The target was a zinc finger protein, or possibly one domain of it: MSGIVVVYELDRPAAAHTSPPGPSGAERLPRRVHAVPTAPGRPDAAGPRTLCGKDTFAMEPARWTPSEHAGAPWYPAEYASVVCPECDAVMEV

The starting antibody Fv, numbered sequentially along each chain, was: VH: QVELVQSGAEVKKPGESLKISCKGSGYTFTDFVIGWVRQAPGKGLEWMGIINPKNSKTRYSPSFQGQVTISADKSISTAYLQWSSLKASDTAMYYCARADPDISISTFDYWGQGTLVTVSS VL: DIALTQPASVSGSPGQSITISCTGTSSDLLKGNFVSWYQQHPGKAPKLMIYEVSKRPSGVSNRFSGSKSGNTASLTISGLQAEDEADYYCSSQGNDDQPIVFGGGTKLTVL

Co-folded model of the target and the binder:
């Protein structure tokens, strides 16, 4: 899992109405989970594109990392139902 | 109804500063990216840059990096395009447009009416 | 440098079909990227006609269709009408430095 980080597309209604940016954004749950190669020279920073080709500009970086959970899926288990299938297909190889 | 309403036309001299605005309504402003697009008279569309109003993160086209400043005030649902020193070559129509980042940051589904900026001595 | 190349102009008669091409200057620019198409009438803001290569926004006629093959995207307009006379621009994602790219535009004339 080295060189991969996780980013989220957040639920739009929660993100739109509730609060300024920050940890208190608890109403903003992931609606989609993506895998992203790390930025060159930045092993903890998301690169510009997900494995499925989406731009990461407006995506939320996850605090969960695949490298800390060897043997587990590349994503947090609680978000299994919203994992991007294209990213998952790439990660399975 | 989704609207992007831009500030009015401007006539300026070289060396003057300018800040034009784009106010979004009818949607949650912080859910969408705002892009700025230039169109010189009789010419095509040129992407200038984008902003995420949620966190003020920006990207600029290399042609415009250091030439303009893109900003937003999310409390009044407004994005801005700003020059510190206008040139005659800045004479153009300037559009703001929004993009749903869940689709693509290059897919502009609603556009402002445009702001004509004329820079002449 | 990254660019999208379009023909400067195309023309057709009412009722005919026409196709406008959009080709990346880098050989792989469009292969993995979505493409959008915009229509612009004189003095008006652009209007989104096609997104994600081939999808139409609500309210856009099914006479407009999009496709992509390799590094070339195409906009096809069937059953040409006088109101279709406009400038047409493609756009795509680029790279980190130029994440958004517009084509040079194509003027469609309906004769």
């Amino acid at each position: 899992m080295s060189g991969i980080v996780v980013v989220y597309e957040l639920d739009r209604p929660a993100a739109a109405h509730t609060s300024p940016p920050g940890p208190s954004g608890a109403e903003r749950l992931p609606r989609r989970v993506h895998a992203v190669p790390t930025a060159p020279g930045r092993p903890d920073a998301a690169g510009p594109r997900t494995l499925c080709g989406k731009d990461t500009f407006a995506m939320e970086p996850a605090r969960w990392t695949p490298s800390e959970h060897a043997g587990a899926p590349w994503y947090p288990a609680e978000y299994a139902s919203v994992v991007c299938p294209e990213c998952d297909a790439v990660m399975e190889v | 109804q989704v609207e992007l309403v831009q500030s009015g036309a401007e006539v300026k001299k070289p060396g003057e500063s300018l800040k034009i605005s784009c106010k979004g309504s009818g949607y949650t402003f912080t859910d969408f990216v705002i892009g700025w697009v230039r169109q010189a008279p009789g010419k095509g569309l040129e992407w200038m840059g984008i902003i995420n109003p949620k966190n003020s993160k920006t990207r600029y086209s290399p042609s415009f990096q250091g030439q303009v400043t893109i900003s937003a005030d999310k409390s009044i649902s407004t994005a801005y395009l700003q020059w510190s020193s206008l040139k005659a070559s800045d004479t153009a129509m300037y559009y703001c447009a929004r993009a749903d980042p869940d689709i693509s940051i290059s897919t502009f589904d609603y556009w402002g009416q445009g702001t004509l900026v004329t820079v002449s001595s | 440098d990254i660019a999208l190349t379009q023909p400067a102009s195309v023309s057709g008669s009412p009722g005919q079909s026409i196709t406008i091409s959009c080709t990346g200057t880098s050989s792989d620019l469009l292969k993995g990227n979505f493409v959008s198409w915009y229509q612009q009438h004189p003095g008006k803001a652009p209007k989104l006609m096609i997104y994600e290569v081939s999808k139409r926004p609500s309210g856009v006629s099914n006479r407009f269709s999009g496709s992509k093959s390799g590094n070339t995207a195409s906009l096809t307009i069937s059953g040409l009408q006088a109101e279709d006379e406009a400038d047409y621009y493609c756009s795509s994602q680029g790279n980190d430095d130029q994440p958004i790219v517009f084509g040079g535009g194509t003027k469609l004339t309906v004769l």

All structures and outcomes described here came from computed predictions, and none from measurements of affinity.

The first candidate combined heavy D100S with light G94E, and computed binding went down sharply. In the starting design, which served as the reference, heavy Asp100 formed a salt bridge with target Arg12, while light Gly94 only grazed target Arg49. The model could not place the variant reliably. Losing the charge pair or crowding the glycine site might each have been responsible.

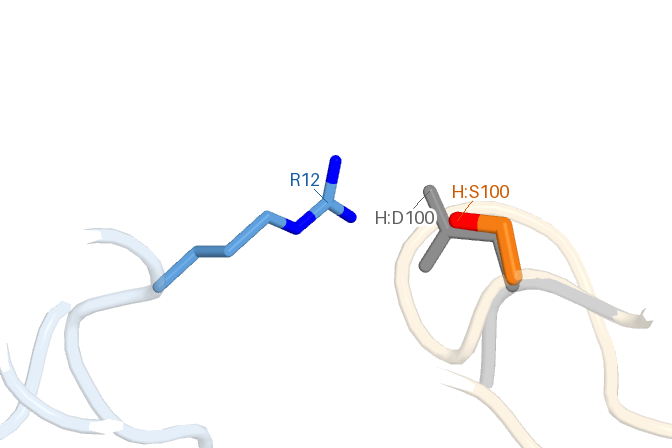
Heavy D100S beside target Arg12, with the old side chain in gray, the new one in orange and the target in blue. Only one of the repeated predictions is pictured each time, with dashes for its possible hydrogen bonds; some don't hold up in repeat predictions, and the text doesn't count them.

Heavy D102K/I105K made the modelled interaction much weaker. Heavy Asp102 had formed salt bridges with target Arg12 and Arg31, and heavy Ile105 had rested against target Asp55 and Phe57. No dependable pose emerged. The first lysine plausibly repelled the arginines and the second spoiled a nonpolar contact, but their effects could not be separated.

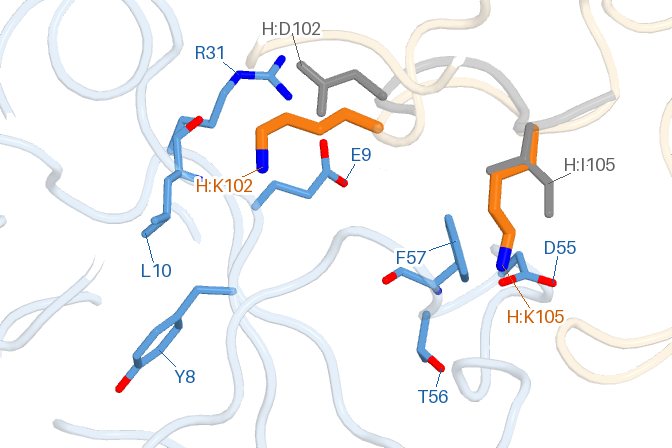
Heavy D102K/I105K with target residues including Glu9, Arg31, Asp55 and Phe57.

With heavy F32Q/N52W, the antibody was less likely to bind, by the model. Heavy Phe32 had lightly touched target Arg12, and heavy Asn52 had been one of several residues surrounding target Phe57. Tryptophan may have been too large for that cluster, although the uncertain pose and the accompanying swap left the cause open.

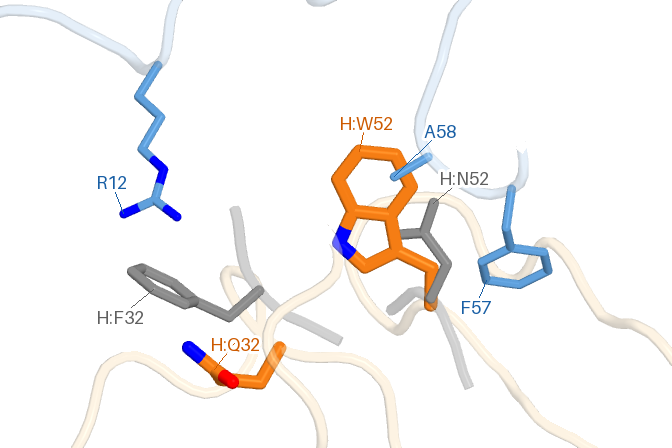
Heavy F32Q/N52W near target Arg12, Phe57 and Ala58.

Heavy I105R, on its own, was predicted to be strongly deleterious. It put a long, charged side chain where isoleucine had packed against target Asp55 and Phe57. Arginine could in principle have paired with the aspartate, but the model found no convincing arrangement. Together with the earlier lysine variant, this suggested a preference for nonpolar packing here.

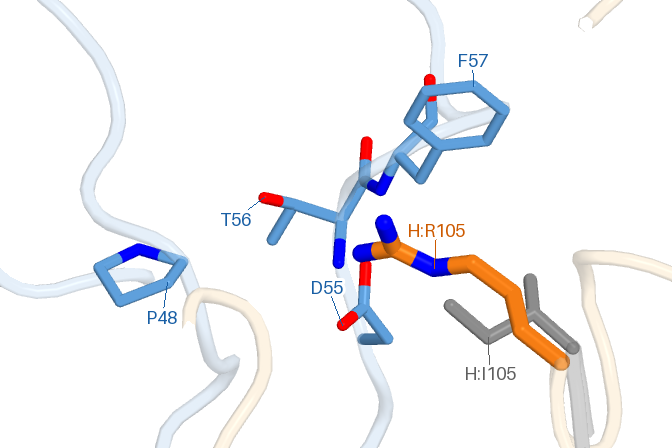
Heavy I105R among target Pro48, Asp55, Thr56 and Phe57.

The swap heavy D31L was predicted to be neutral and was not kept. The aspartate, in the first heavy loop, had lain against target Arg12. Leucine preserved that contact and also reached target Ala16, but this small addition of nonpolar surface apparently counted for little.

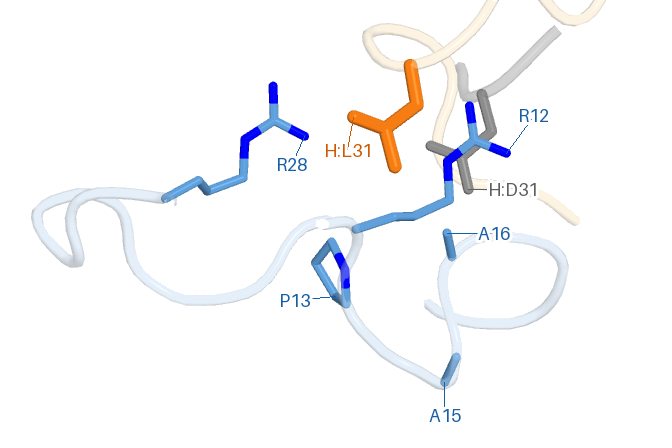
Heavy D31L with target Arg12, Pro13, Ala15, Ala16 and Arg28.

Pairing heavy D100S with light G32K was predicted to diminish binding. The aspartate that bridged to target Arg12 was again removed, and a lysine replaced a glycine at the edge of target Arg49, where like charges might have repelled. With no trustworthy pose, either explanation remained tentative.

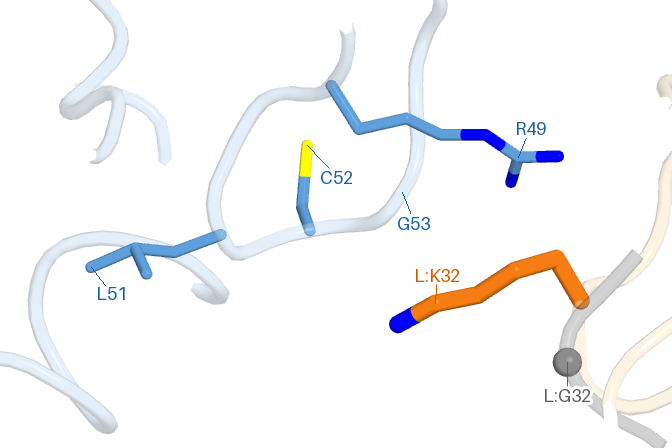
Light G32K near target Arg49, Leu51, Cys52 and Gly53.

Computed binding went down with light G94Q alone. This glycine in the third light loop had made only glancing contact with target Arg49, and the glutamine's contacts could not be established. Since glutamate here had also been part of an unfavorable candidate, the loop may have needed glycine's small size or backbone freedom.

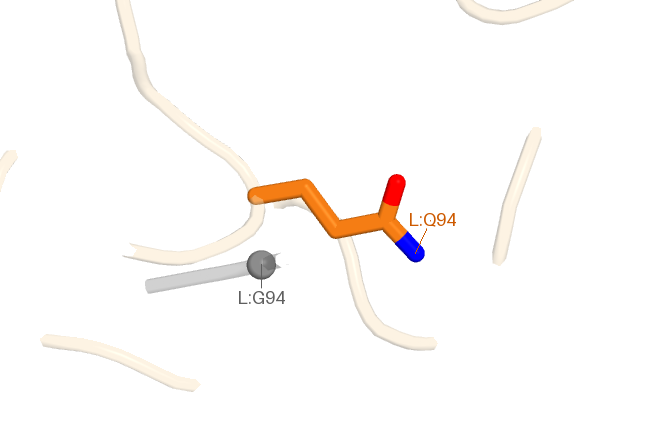
Light G94Q, with no target residue near enough to be drawn.

Heavy D102W was predicted to boost binding, and this candidate became the reference. The aspartate, in the third heavy loop, had paired with target Arg12 and Arg31 but also sat near the like charge of target Glu9. In a shifted pose, tryptophan packed against target Asp11, Arg12 and Arg31, hydrogen-bonded to the backbone of target Leu10, and retained a backbone hydrogen bond to target Lys54. An indole offers arginines a broad face and carries its own hydrogen-bond donor. Those features, with relief of the repulsion, probably outweighed the lost salt bridges.

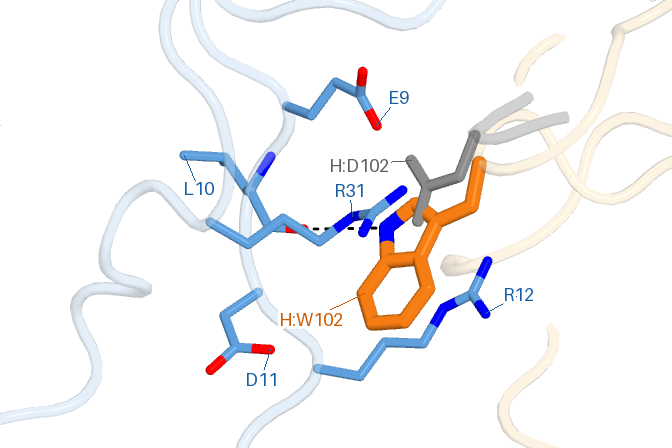
Heavy D102W among target Glu9, Leu10, Asp11, Arg12 and Arg31.

Adding heavy D31Y/K57M to the new reference left it far less likely to bind, by the model. In that reference, heavy Asp31 touched target Arg12 and formed a salt bridge with target Arg28, while heavy Lys57 lay against target Phe57. The variant had no well-defined pose, so it was unclear which site had suffered.

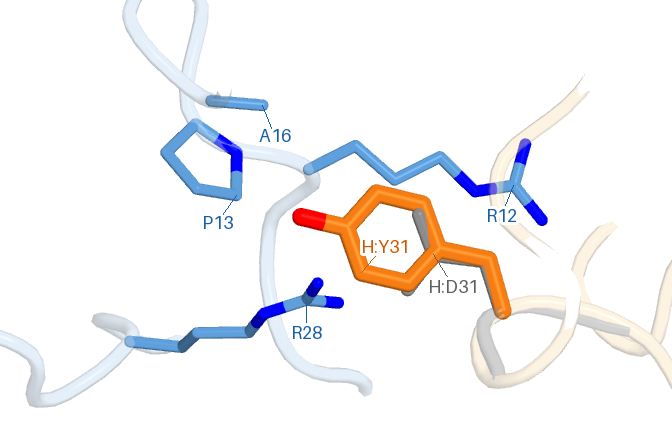
Heavy D31Y beside target Arg12, Pro13, Ala16 and Arg28.

For heavy N52Y/K54W, the modelled interaction got much weaker. Heavy Tyr52 kept the asparagine's contact with target Phe57 and added target Ala58. Heavy Trp54 packed against target Arg28, where lysine had brought a like charge. The pose moved, and heavy Trp102 lost its hydrogen bond to target Leu10 and its contact with target Asp11, while picking up target Glu9. Light Gln93 gained a hydrogen bond to target Arg49. Disturbing heavy Trp102 may have cost more than the new contacts repaid.

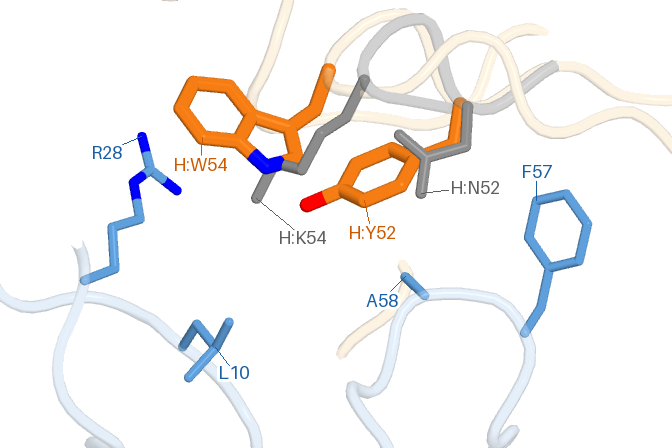
Heavy N52Y/K54W with target Leu10, Arg28, Phe57 and Ala58.

The candidate carrying heavy K54P/W102E was predicted to be deleterious. Proline removed the positive charge near target Arg28 but made no lasting contact. Glutamate formed salt bridges with target Arg12 and Arg31, yet lacked tryptophan's hydrogen bonds to target Leu10 and Lys54 and its packing against target Asp11. A new contact between heavy Asn52 and target Ala58 apparently did not compensate.

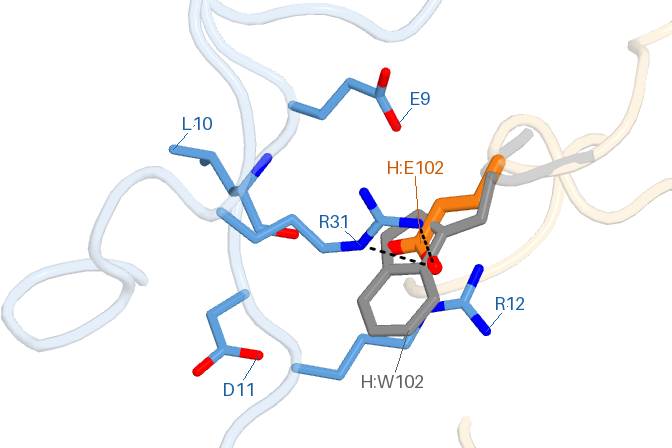
Heavy W102E near target Glu9, Leu10, Asp11, Arg12 and Arg31.

With heavy D31Y/K54W, computed binding went up greatly, and both swaps joined heavy Trp102 in the reference. Heavy Tyr31 gave up the aspartate's salt bridge to target Arg28, but packed against target Arg12, Pro13 and Arg28 and hydrogen-bonded to the backbone of that proline. Heavy Trp54 replaced a like-charge encounter with packing against target Leu10, Pro21 and Arg28. Aromatic rings seemed to suit this surface of arginines and prolines, though neither swap could be credited alone. Each had earlier appeared in a much poorer candidate, suggesting either that heavy K57M and N52Y had been the liabilities or that the two rings depended on each other.

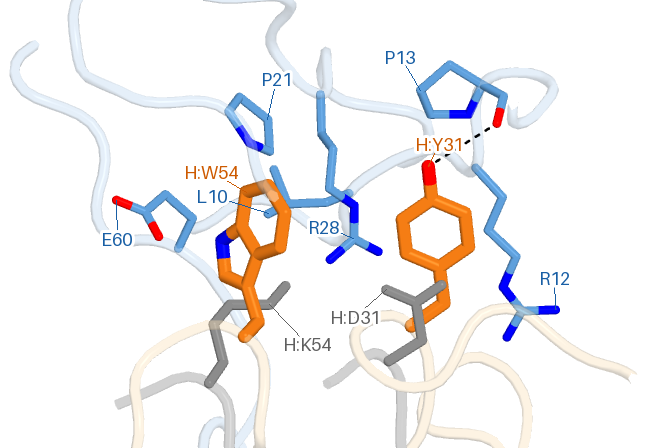
Heavy D31Y/K54W among target Leu10, Arg12, Pro13, Pro21 and Arg28.

Heavy Y31L/W102Y was predicted to diminish binding severely. Heavy Leu31 touched target Arg12 and made a backbone hydrogen bond to it, but lost target Pro13 and Arg28. Heavy Tyr102 still bonded to the backbone of target Leu10 and added hydrogen bonds to target Ala58 and Lys54, while its packing moved from target Asp11, Arg12 and Arg31 to Glu9, Ala58 and Met59. Heavy Lys57 gained a bond to the backbone of target Phe57, but heavy Phe32 parted from target Arg12, and heavy Trp54 from target Leu10 and Arg28. The extra hydrogen bonds seemingly could not replace aromatic packing on the arginines.

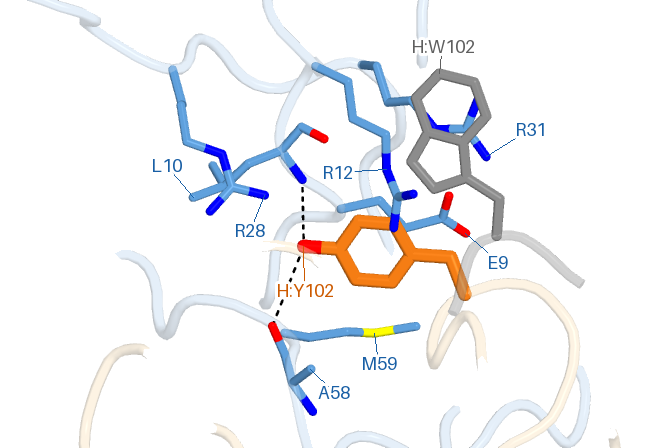
Heavy W102Y with target residues including Glu9, Leu10, Arg12, Arg31, Ala58 and Met59.

As a single swap, heavy W102E made the modelled interaction weaker. Glutamate still packed against target Arg12 and Arg31 and formed salt bridges with both, but it sat near the negative charge of target Glu9 and lost the contacts with target Leu10 and Asp11. Heavy Phe32 also lost touch with target Arg12. This supported the inference that charge pairing was worth less here than the indole's fit.

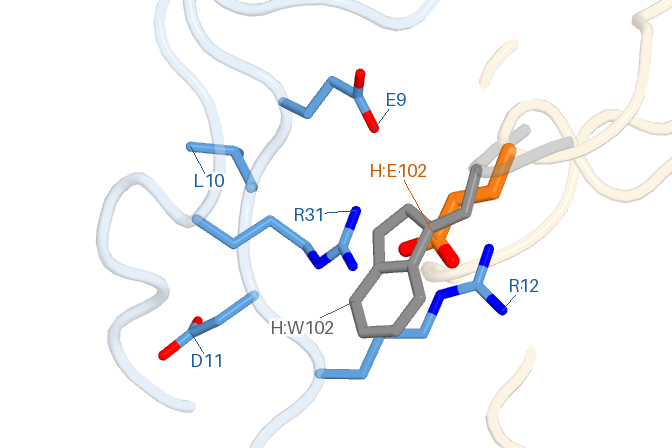
Heavy W102E beside target Glu9, Leu10, Asp11, Arg12 and Arg31.

Heavy W102S sent computed binding steeply down. Serine offered a hydrogen bond to target Arg12 in place of tryptophan's contacts with target Leu10, Asp11, Arg12 and Arg31, and heavy Tyr31 lost its bond to the backbone of target Pro13. So small a side chain probably left the site underfilled, without even glutamate's salt bridges to compensate.

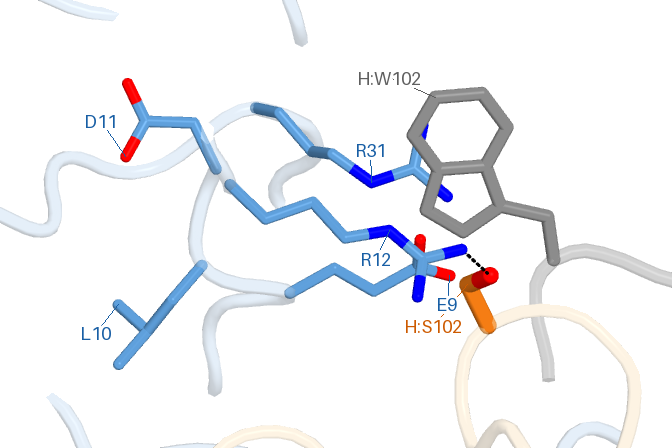
Heavy W102S among target Glu9, Leu10, Asp11, Arg12 and Arg31.

The best design carried heavy D31Y/K54W/D102W with an unchanged light chain and was, by the model, far more likely to bind than the start: VH: QVELVQSGAEVKKPGESLKISCKGSGYTFTYFVIGWVRQAPGKGLEWMGIINPWNSKTRYSPSFQGQVTISADKSISTAYLQWSSLKASDTAMYYCARADPWISISTFDYWGQGTLVTVSS VL: DIALTQPASVSGSPGQSITISCTGTSSDLLKGNFVSWYQQHPGKAPKLMIYEVSKRPSGVSNRFSGSKSGNTASLTISGLQAEDEADYYCSSQGNDDQPIVFGGGTKLTVL

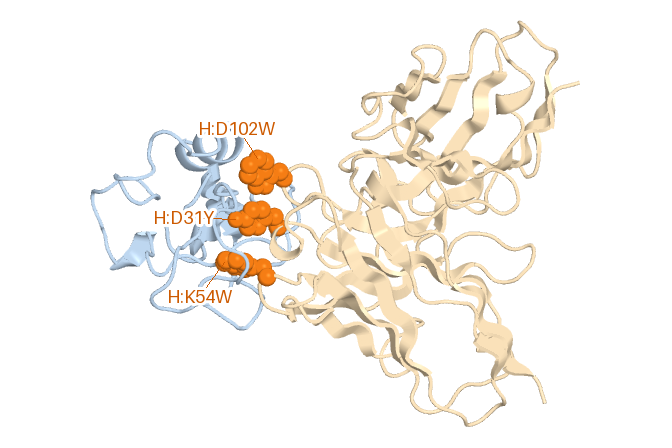
The whole final complex, with the target in pale blue, the binder in pale orange and the side chains that differ from the start as orange spheres.

The predictions favored large aromatic side chains against the target's arginine-rich surface. In the confidently modelled final interface, heavy Trp102 covered target Arg12 and Arg31 and bonded to the backbone of target Leu10, and single swaps placed it above aspartate, glutamate and serine. Heavy Tyr31 and Trp54, favored as a pair, extended the packing over target Pro13, Pro21 and Arg28. Target Phe57 was held by heavy Val33, Ile50, Asn52, Lys57, Arg59 and Ile105. The favored design also kept salt bridges from heavy Asp100 to target Arg12 and from heavy Arg59 to target Asp55, along with hydrogen bonds from light Asn33 and the light Gly94 backbone to target Arg49.

The predictions argued against replacing nonpolar heavy Ile105 with a positive residue, or light Gly94 with a long polar one. On the less certain evidence of paired swaps, they also discouraged bulky rings at heavy position 52, methionine at heavy 57, lysine at heavy 102 or light 32, and removal of the negative charge at heavy 100.